The target was a YdhG-like domain-containing protein from Ekhidna.

Target sequence: MSTIQHFILGLDGQQKAIVSYLHHMMLEYDLIGKIRFKIPMYFQKSWVCYLNPIKNDGIELAFLNGYQLSNEQGILQAKNRKMVAGIDIFHVNEIPETAVREIINEALILDQIAKTKN

Starting minibinder sequence: SLRERLLEMLENGEKISAEDEAIMHIILMAYLKEEMKSPSDSDEPVEGTPAYKLAYAIFRYFHNGGKSLNQ

A model of the two together, with the target as the first chain:
């Protein structure tokens, strides 16, 4: 059982449902998931995104380098942060799957481009 | 050392310059990239090291919008 699966077992309610769903989605992209700073973090070549528990039984899907993302879907929120942008999710059935997948794909492309630039 | 100074600044809630923010970003990304290079023998972080403490403080700084949570 992975450390992320142990993290999920320690969650309840919507947080557990949301993290479980998003973790499965990350595995579809061959992202490597690890617990760092007490939360799930996902990597391709470098850090791509993380899942942060928030108030009201929610989870933020956040991107450390979110300022590089286009936000054409209009769902990422910077929350007065210079680099980080994310989406707050409070019910597993409210995850905007198509938009989230588009954002993940953009983040993976940008990560690949950064590797080739030096 | 620069790393010890940065951690001290973050822990004390000192104002962080744009130059130091750029350095902190590099440090955080390098730390996390190195954590992904580790063999799969252990998926557990090594907490309590100076490197972990600094990286975690930097993460909290950026995740909280550049505001110190310390007084």
């Amino acid at each position: 059982m992975s450390t992320i699966q142990h993290f999920i077992l320690g969650l309840d309610g919507q947080q557990k449902a949301i993290v479980s769903y998003l973790h499965h989605m990350m595995l579809e992209y061959d992202l490597i998931g690890k617990i760092r700073f007490k939360i799930p973090m996902y990597f391709q070549k470098s850090w791509v995104c993380y899942l942060n528990p928030i108030k009201n039984d929610g989870i933020e899907l956040a991107f450390l380098n979110g300022y590089q993302l286009s936000n054409e879907q209009g769902i990422l929120q910077a929350k007065n942060r210079k680099m980080v942008a994310g989406i707050d999710i409070f019910h597993v059935n409210e995850i905007p799957e198509t938009a989230v997948r588009e954002i993940i794909n953009e983040a993976l492309i940008l990560d690949q481009i950064a590797k080739t630039k030096n | 050392s620069l790393r010890e100074r940065l951690l001290e600044m973050l822990e004390n809630g000192e104002k962080i310059s744009a130059e130091d923010e750029a350095i902190m970003h590099i440090i955080l990304m390098a730390y996390l990239k190195e954590e992904m290079k580790s063999p799969s023998d252990s998926d557990e972080p090594v907490e309590g090291t100076p490197a972990y403490k600094l990286a975690y403080a930097i993460f909290r700084y950026f995740h909280n919008g550049g505001k110190s949570l310390n007084q």

None of these binders was made or assayed, and all structures and binding effects are computed predictions.

## Mutant F59→V

In the starting design, which served as the first template, F59 on helix 3 lay against target F37, I39, M41, W47 and Y50. With F59→V, predicted affinity fell sharply. Valine reached only F37, suggesting that this short, branched side chain filled too little of the hydrophobic patch.

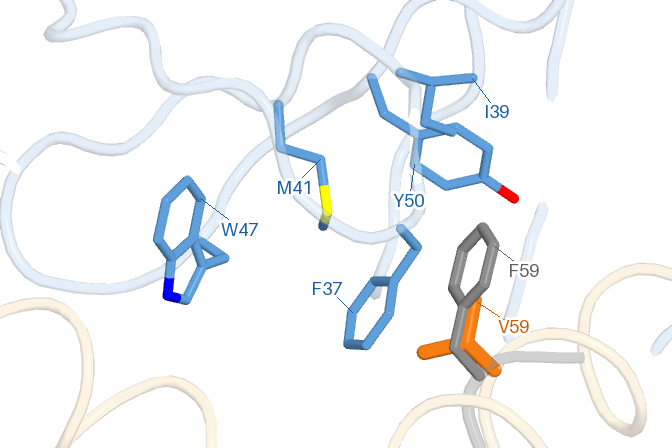
F59→V, with the old side chain in gray, the new one in orange and target F37, I39, M41, W47 and Y50 in blue. Throughout, dashed lines are the polar contacts of just the one model drawn; the description keeps to bonds found in a majority of the models.

## Mutant L32→F

L32→F enlarged a helix 2 residue that contacted target F37, F43 and W47. Predicted binding was essentially unchanged. The ring kept those partners and added target R36 and M41, but binder L28 left F37 and binder E47 lost its salt bridge to target K38, so gains and losses may have cancelled.

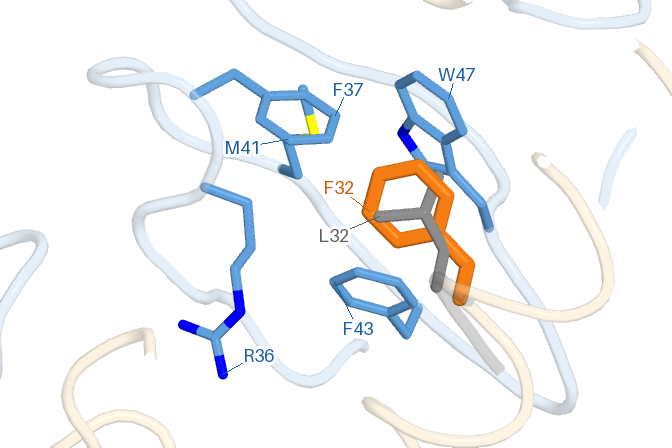
L32→F among target R36, F37, M41, F43 and W47.

## Mutant D43→T

D43→T removed a charge from the binder's loop between helices 2 and 3, where the D43 backbone hydrogen-bonded to target R36. The mutant was about as likely to bind, by the model. Threonine only grazed target T3 and R36, so the original bond appeared dispensable in this template.

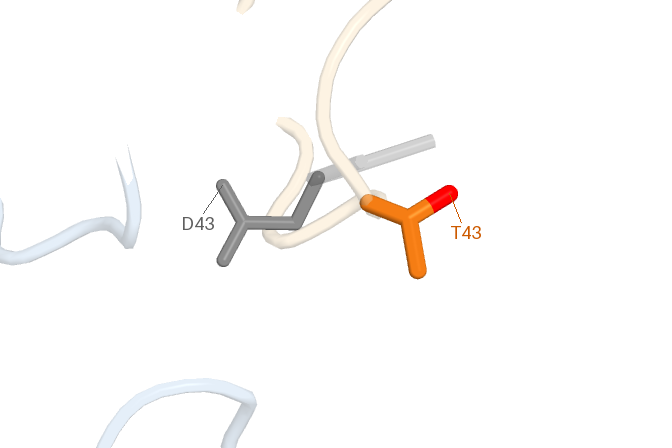
D43→T, with the old binder superimposed on the new pose.

## Mutant E21→D/D43→T/Y56→L

Here D43→T was combined with E21→D, at a helix 2 salt bridge to target K82, and Y56→L, at a helix 3 contact with target F37. Predicted affinity held steady. D21 kept the salt bridge, L56 still met F37, and T43 rested against target R36. Preserving the charge at 21 and a hydrophobic surface at 56 may explain the tolerance.

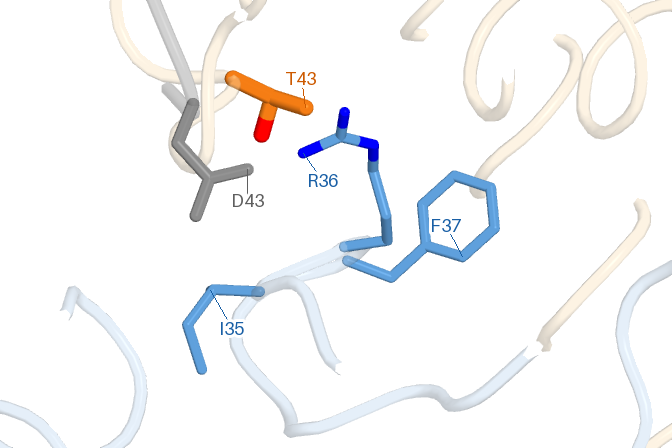
D43→T near target I35, R36 and F37, with the old binder overlaid on the new pose.

## Mutant G65→P

Binder G65, in the loop after helix 3, lay at the fringe of target N80 and R81. G65→P made little difference to predicted binding. Proline settled against R81, but several helix 2 contacts were exchanged, with no evident net benefit.

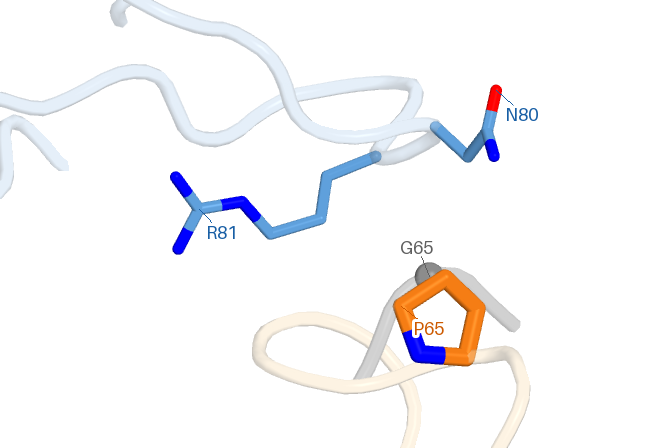
G65→P beside target N80 and R81.

## Mutant D43→H

D43→H placed an imidazole at the loop position whose backbone bonded to target R36. Predicted binding stayed level with the template. Histidine made only marginal contact with target I35 and R36, again suggesting that this position contributed little in the starting design.

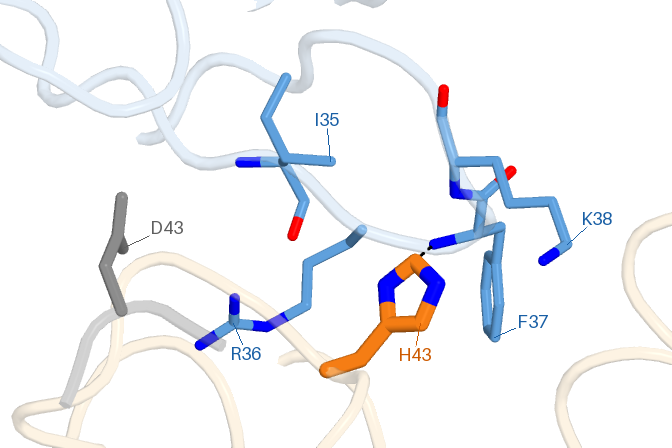
D43→H near target I35, R36, F37 and K38, with the old binder overlaid on the new pose.

## Mutant F62→Y

F62→Y added a hydroxyl to the helix 3 ring lying against target M83. There was no appreciable change in predicted affinity. Tyrosine retained that contact, which probably depended on the ring common to both residues, although binder H25 lost its contacts with target N65 and M83.

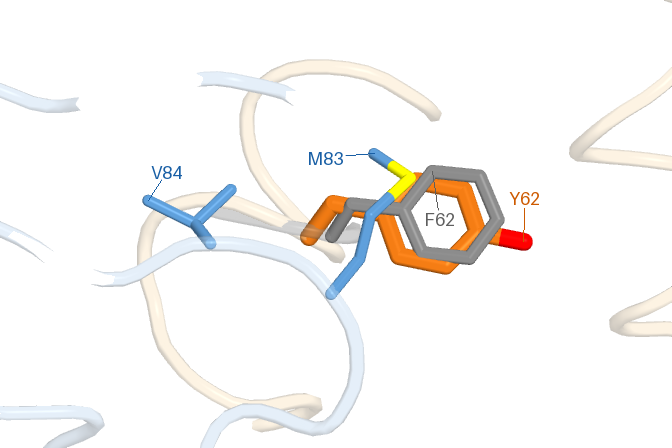
F62→Y beside target M83 and V84.

## Mutant E21→D/L32→E/E44→I

E21→D shortened the partner of target K82, L32→E put a charge against target F37, F43 and W47, and E44→I altered a loop residue that skimmed target T3 and R36. Predicted binding was greatly reduced. The binder adopted a different pose, in which D21 bonded to the backbone of target K82, M83 and V84 while E32 and I44 had no stable partners. The cost of burying a carboxylate among aromatic rings was a likely cause, although L32→E was never examined alone.

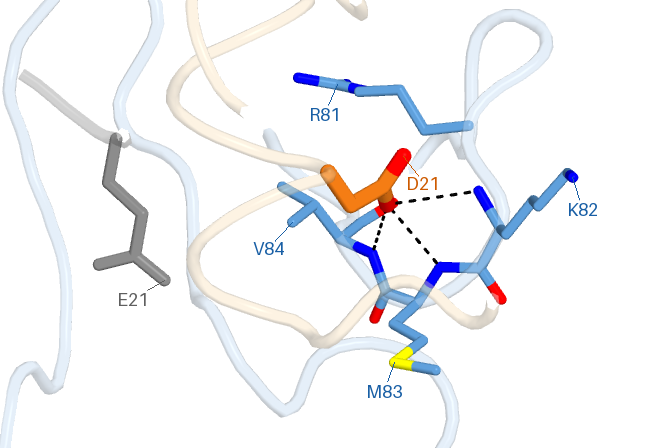
E21→D near target R81, K82, M83 and V84, with the old binder overlaid on the new pose.

## Mutant M29→Q/P45→E/Y56→W

Binder M29 touched target W47 and L64, while P45 touched target R36 and Y56 touched target F37. After M29→Q/P45→E/Y56→W, predicted affinity was much the same. Q29 only brushed target N65, E45 made no lasting contact, and W56 remained on F37. The original contacts at 29 and 45 thus seemed nonessential in this combination.

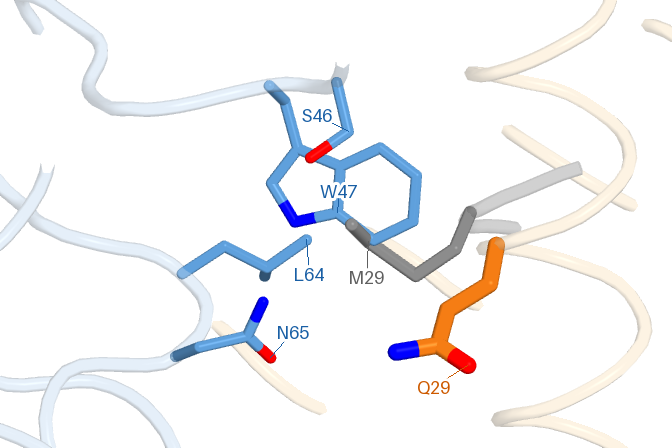
M29→Q with target S46, W47, L64 and N65.

## Mutant F59→Y/F62→V/H63→F

On helix 3, F59 occupied the hydrophobic patch, F62 met target M83, and H63 hydrogen-bonded to target Y50 and N52. F59→Y/F62→V/H63→F made the design less likely to bind, by the model. The pose shifted: Y59 bonded to N52 but left target M41, W47 and Y50, V62 moved to target R81 and V84, and F63 lay against target N52 and P53. Losing the hydrogen bonds at 63 may have mattered, but the mutations' effects could not be separated.

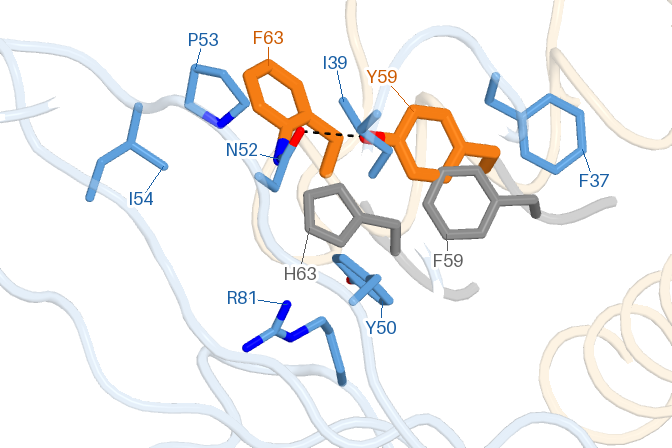
F59→Y and H63→F with target residues including F37, I39, Y50, N52 and P53.

## Mutant E35→Q

E35→Q neutralized a helix 2 residue that formed a salt bridge with target R36 and bonded through its backbone to target K34. Predicted affinity rose, and the mutant became the template. Q35 hydrogen-bonded to R36 through both side chain and backbone. In the adjoining binder loop, the backbones of S40 and S42 also engaged R36, and D41 formed a main-chain bond with target I35. This network plausibly outweighed the lost ion pair.

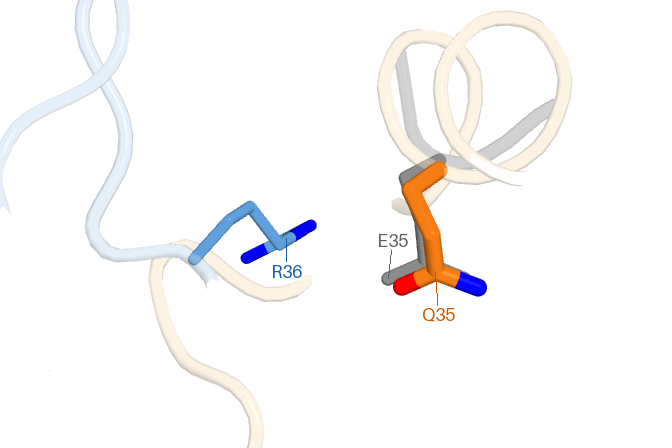
E35→Q beside target R36.

## Mutant S40→D

In the new template, the backbone of loop residue S40 bonded to target R36. S40→D left predicted binding about where it was. The bond persisted, as suits an interaction made by the main chain, and a new salt bridge from binder D43 to R36 brought no evident advantage.

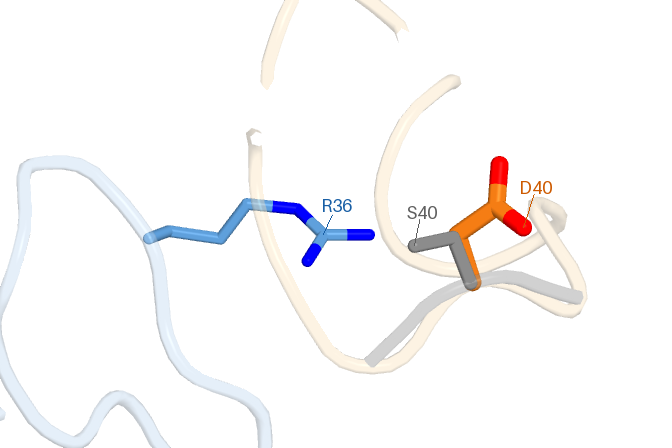
S40→D beside target R36.

## Mutant E21→D/F59→V/G65→K

E21→D/F59→V/G65→K altered the partner of target K82, the ring in the hydrophobic patch and the glycine near target N80 and R81. By the model, this mutant was far less likely to bind. It could not be placed reliably on the target, so no contacts could be assigned. F59→V was the main suspect, given its earlier effect alone.

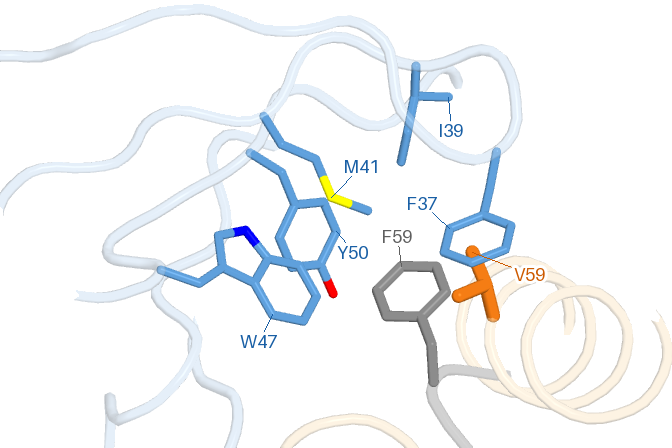
F59→V with target F37, I39, M41, W47 and Y50.

## Mutant A55→E

A55→E introduced a longer, acidic side chain where helix 3 met target F37. Predicted binding was reduced. Glutamate still touched F37, but binder Q35 lost its backbone bond to target R36 and binder Y56 lost contact with target K38. The extra bulk and charge were probably ill suited to such close packing against a nonpolar ring.

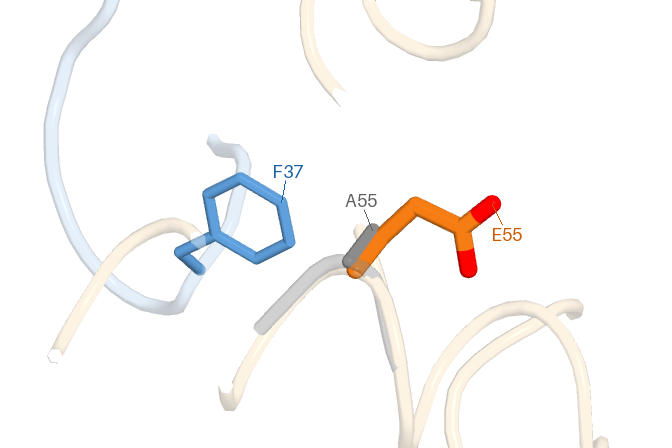
A55→E against target F37.

## Mutant F59→L

F59→L replaced the ring spanning target F37, I39, M41, W47 and Y50 with an aliphatic side chain. Predicted affinity scarcely moved. Leucine, like valine, retained only F37, so the contacts did not explain their different outcomes. Leucine's greater size and helix propensity may have helped, as may the different template.

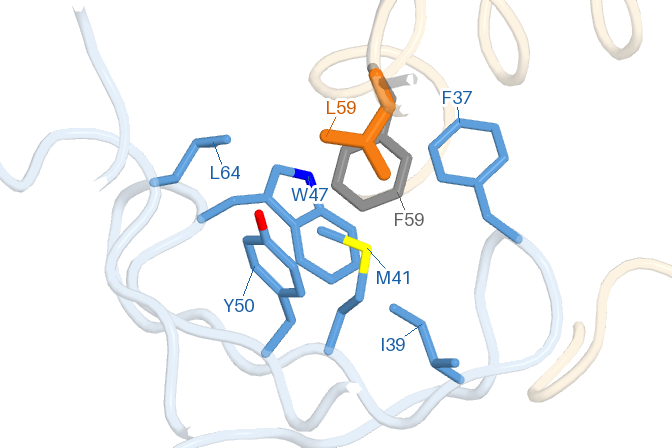
F59→L among target F37, I39, M41, W47, Y50 and L64.

## Mutant Y56→F

Y56→F removed the hydroxyl from a helix 3 ring resting on target F37 and K38. Predicted binding was improved, and the mutation joined E35→Q in the template. F56 kept both partners, while binder Y52 lost its contact with F37. The contacts offered no clear explanation, although a less polar ring may have been easier to bury.

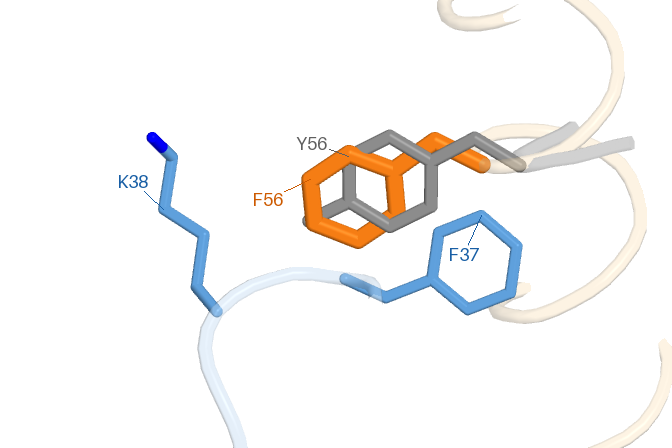
Y56→F against target F37 and K38.

## Mutant D43→W

By this stage, binder D43 lay against target R36 and hydrogen-bonded to the backbone of target F37 and K38. With D43→W, predicted affinity fell. Tryptophan instead met target T3, H6 and I35, and the backbone bonds from binder Q35 and S40 to R36 and from D41 to I35 disappeared. The bulky ring seemed to disturb a loop network that had been absent when threonine and histidine were tolerated.

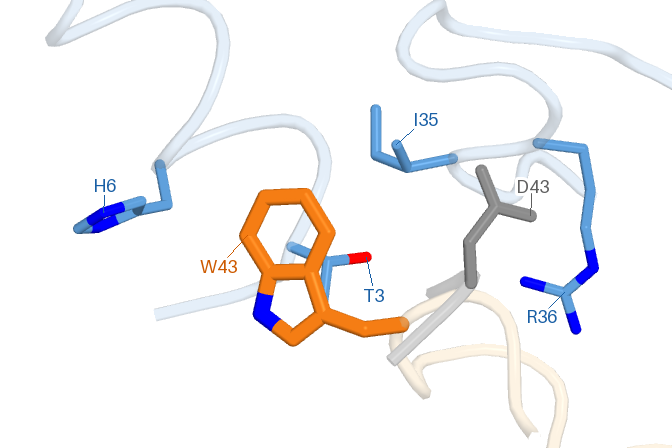
D43→W near target T3, H6, I35 and R36, with the old binder overlaid on the new pose.

## Mutant S40→R

S40→R put a long, basic side chain on a loop residue whose backbone bonded to target R36. The model rated the mutant less likely to bind. R40 only grazed target K34, binder D41 lost its bond to target I35, and binder S42 and D43 lost contacts with R36. Since aspartate had been tolerated, repulsion from the basic K34 and R36, or simple bulk, may have displaced the loop.

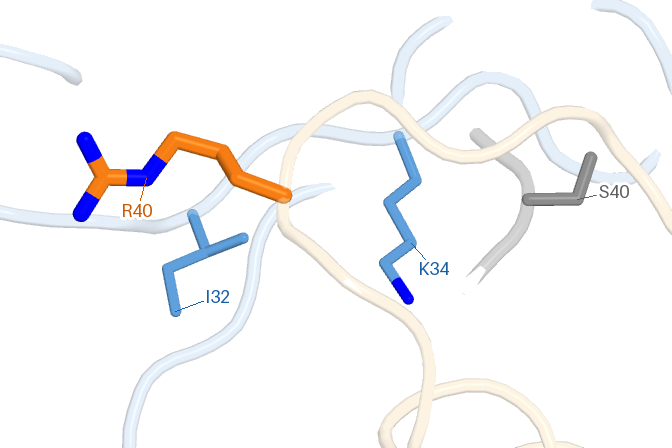
S40→R near target I32 and K34, with the old binder overlaid on the new pose.

## Mutant H25→W/M36→Q/H63→R

On helix 2, H25 scarcely reached target M83, and M36 contacted target K34, F43, S46 and W47. On helix 3, H63 bonded to target Y50, N52 and R81. H25→W/M36→Q/H63→R improved predicted binding and was retained. W25 covered target L64 and M83, while Q36 kept F43 and W47 and, along with binder K33, bonded to the backbone of target K45. R63 kept its partners but lost the hydrogen bond to Y50. Added hydrophobic burial and backbone bonding were plausible causes, though no single mutation could be credited.

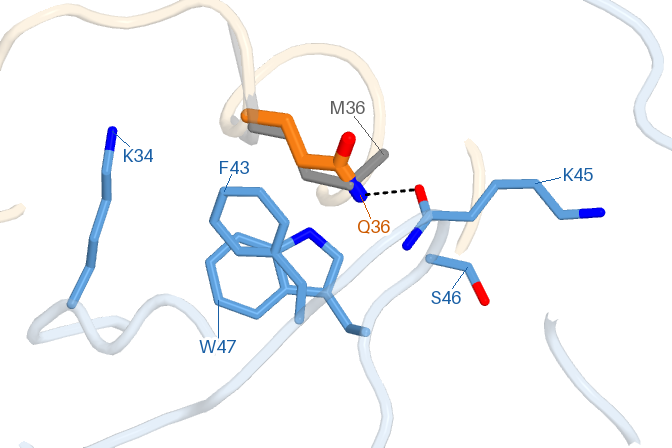
M36→Q among target K34, F43, K45, S46 and W47.

## Final design and target preferences

The best design overall carried H25→W/E35→Q/M36→Q/Y56→F/H63→R. Its predicted binding was greatly improved over the starting design, and its interface was modelled with confidence.

Final sequence: SLRERLLEMLENGEKISAEDEAIMWIILMAYLKEQQKSPSDSDEPVEGTPAYKLAFAIFRYFRNGGKSLNQ

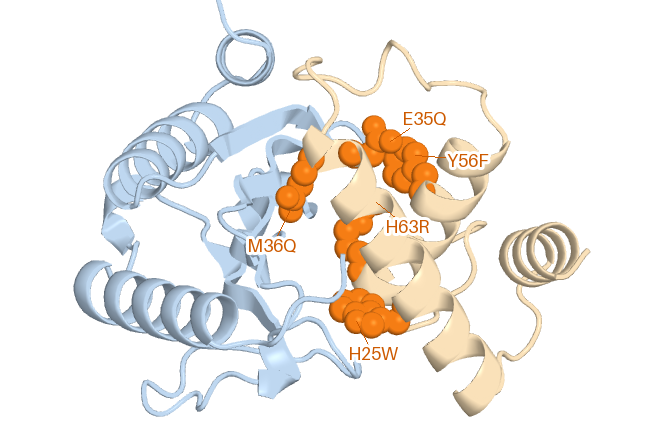
The final complex, with the target in pale blue, the binder in pale orange and the mutated side chains as orange spheres.

The predictions favored a hydrophobic face around target F37, built from binder L28, Y31, L32, Y52, A55, F56 and F59. Leucine or phenylalanine served at 32 and 59, and phenylalanine was preferred to tyrosine at 56. Next to this face, they favored neutral glutamine at 35 and a loop spanning 40 to 43 that could hydrogen-bond to target I35, R36 and F37. The binder's rim accommodated an acid at 21 facing target K82 and an aromatic ring at 62 facing target M83, while W25, Q36 and R63 were favored as a set.

The predictions argued against valine at binder position 59, glutamate at 55 and probably at 32, and arginine at 40 or tryptophan at 43 once the loop had engaged the target.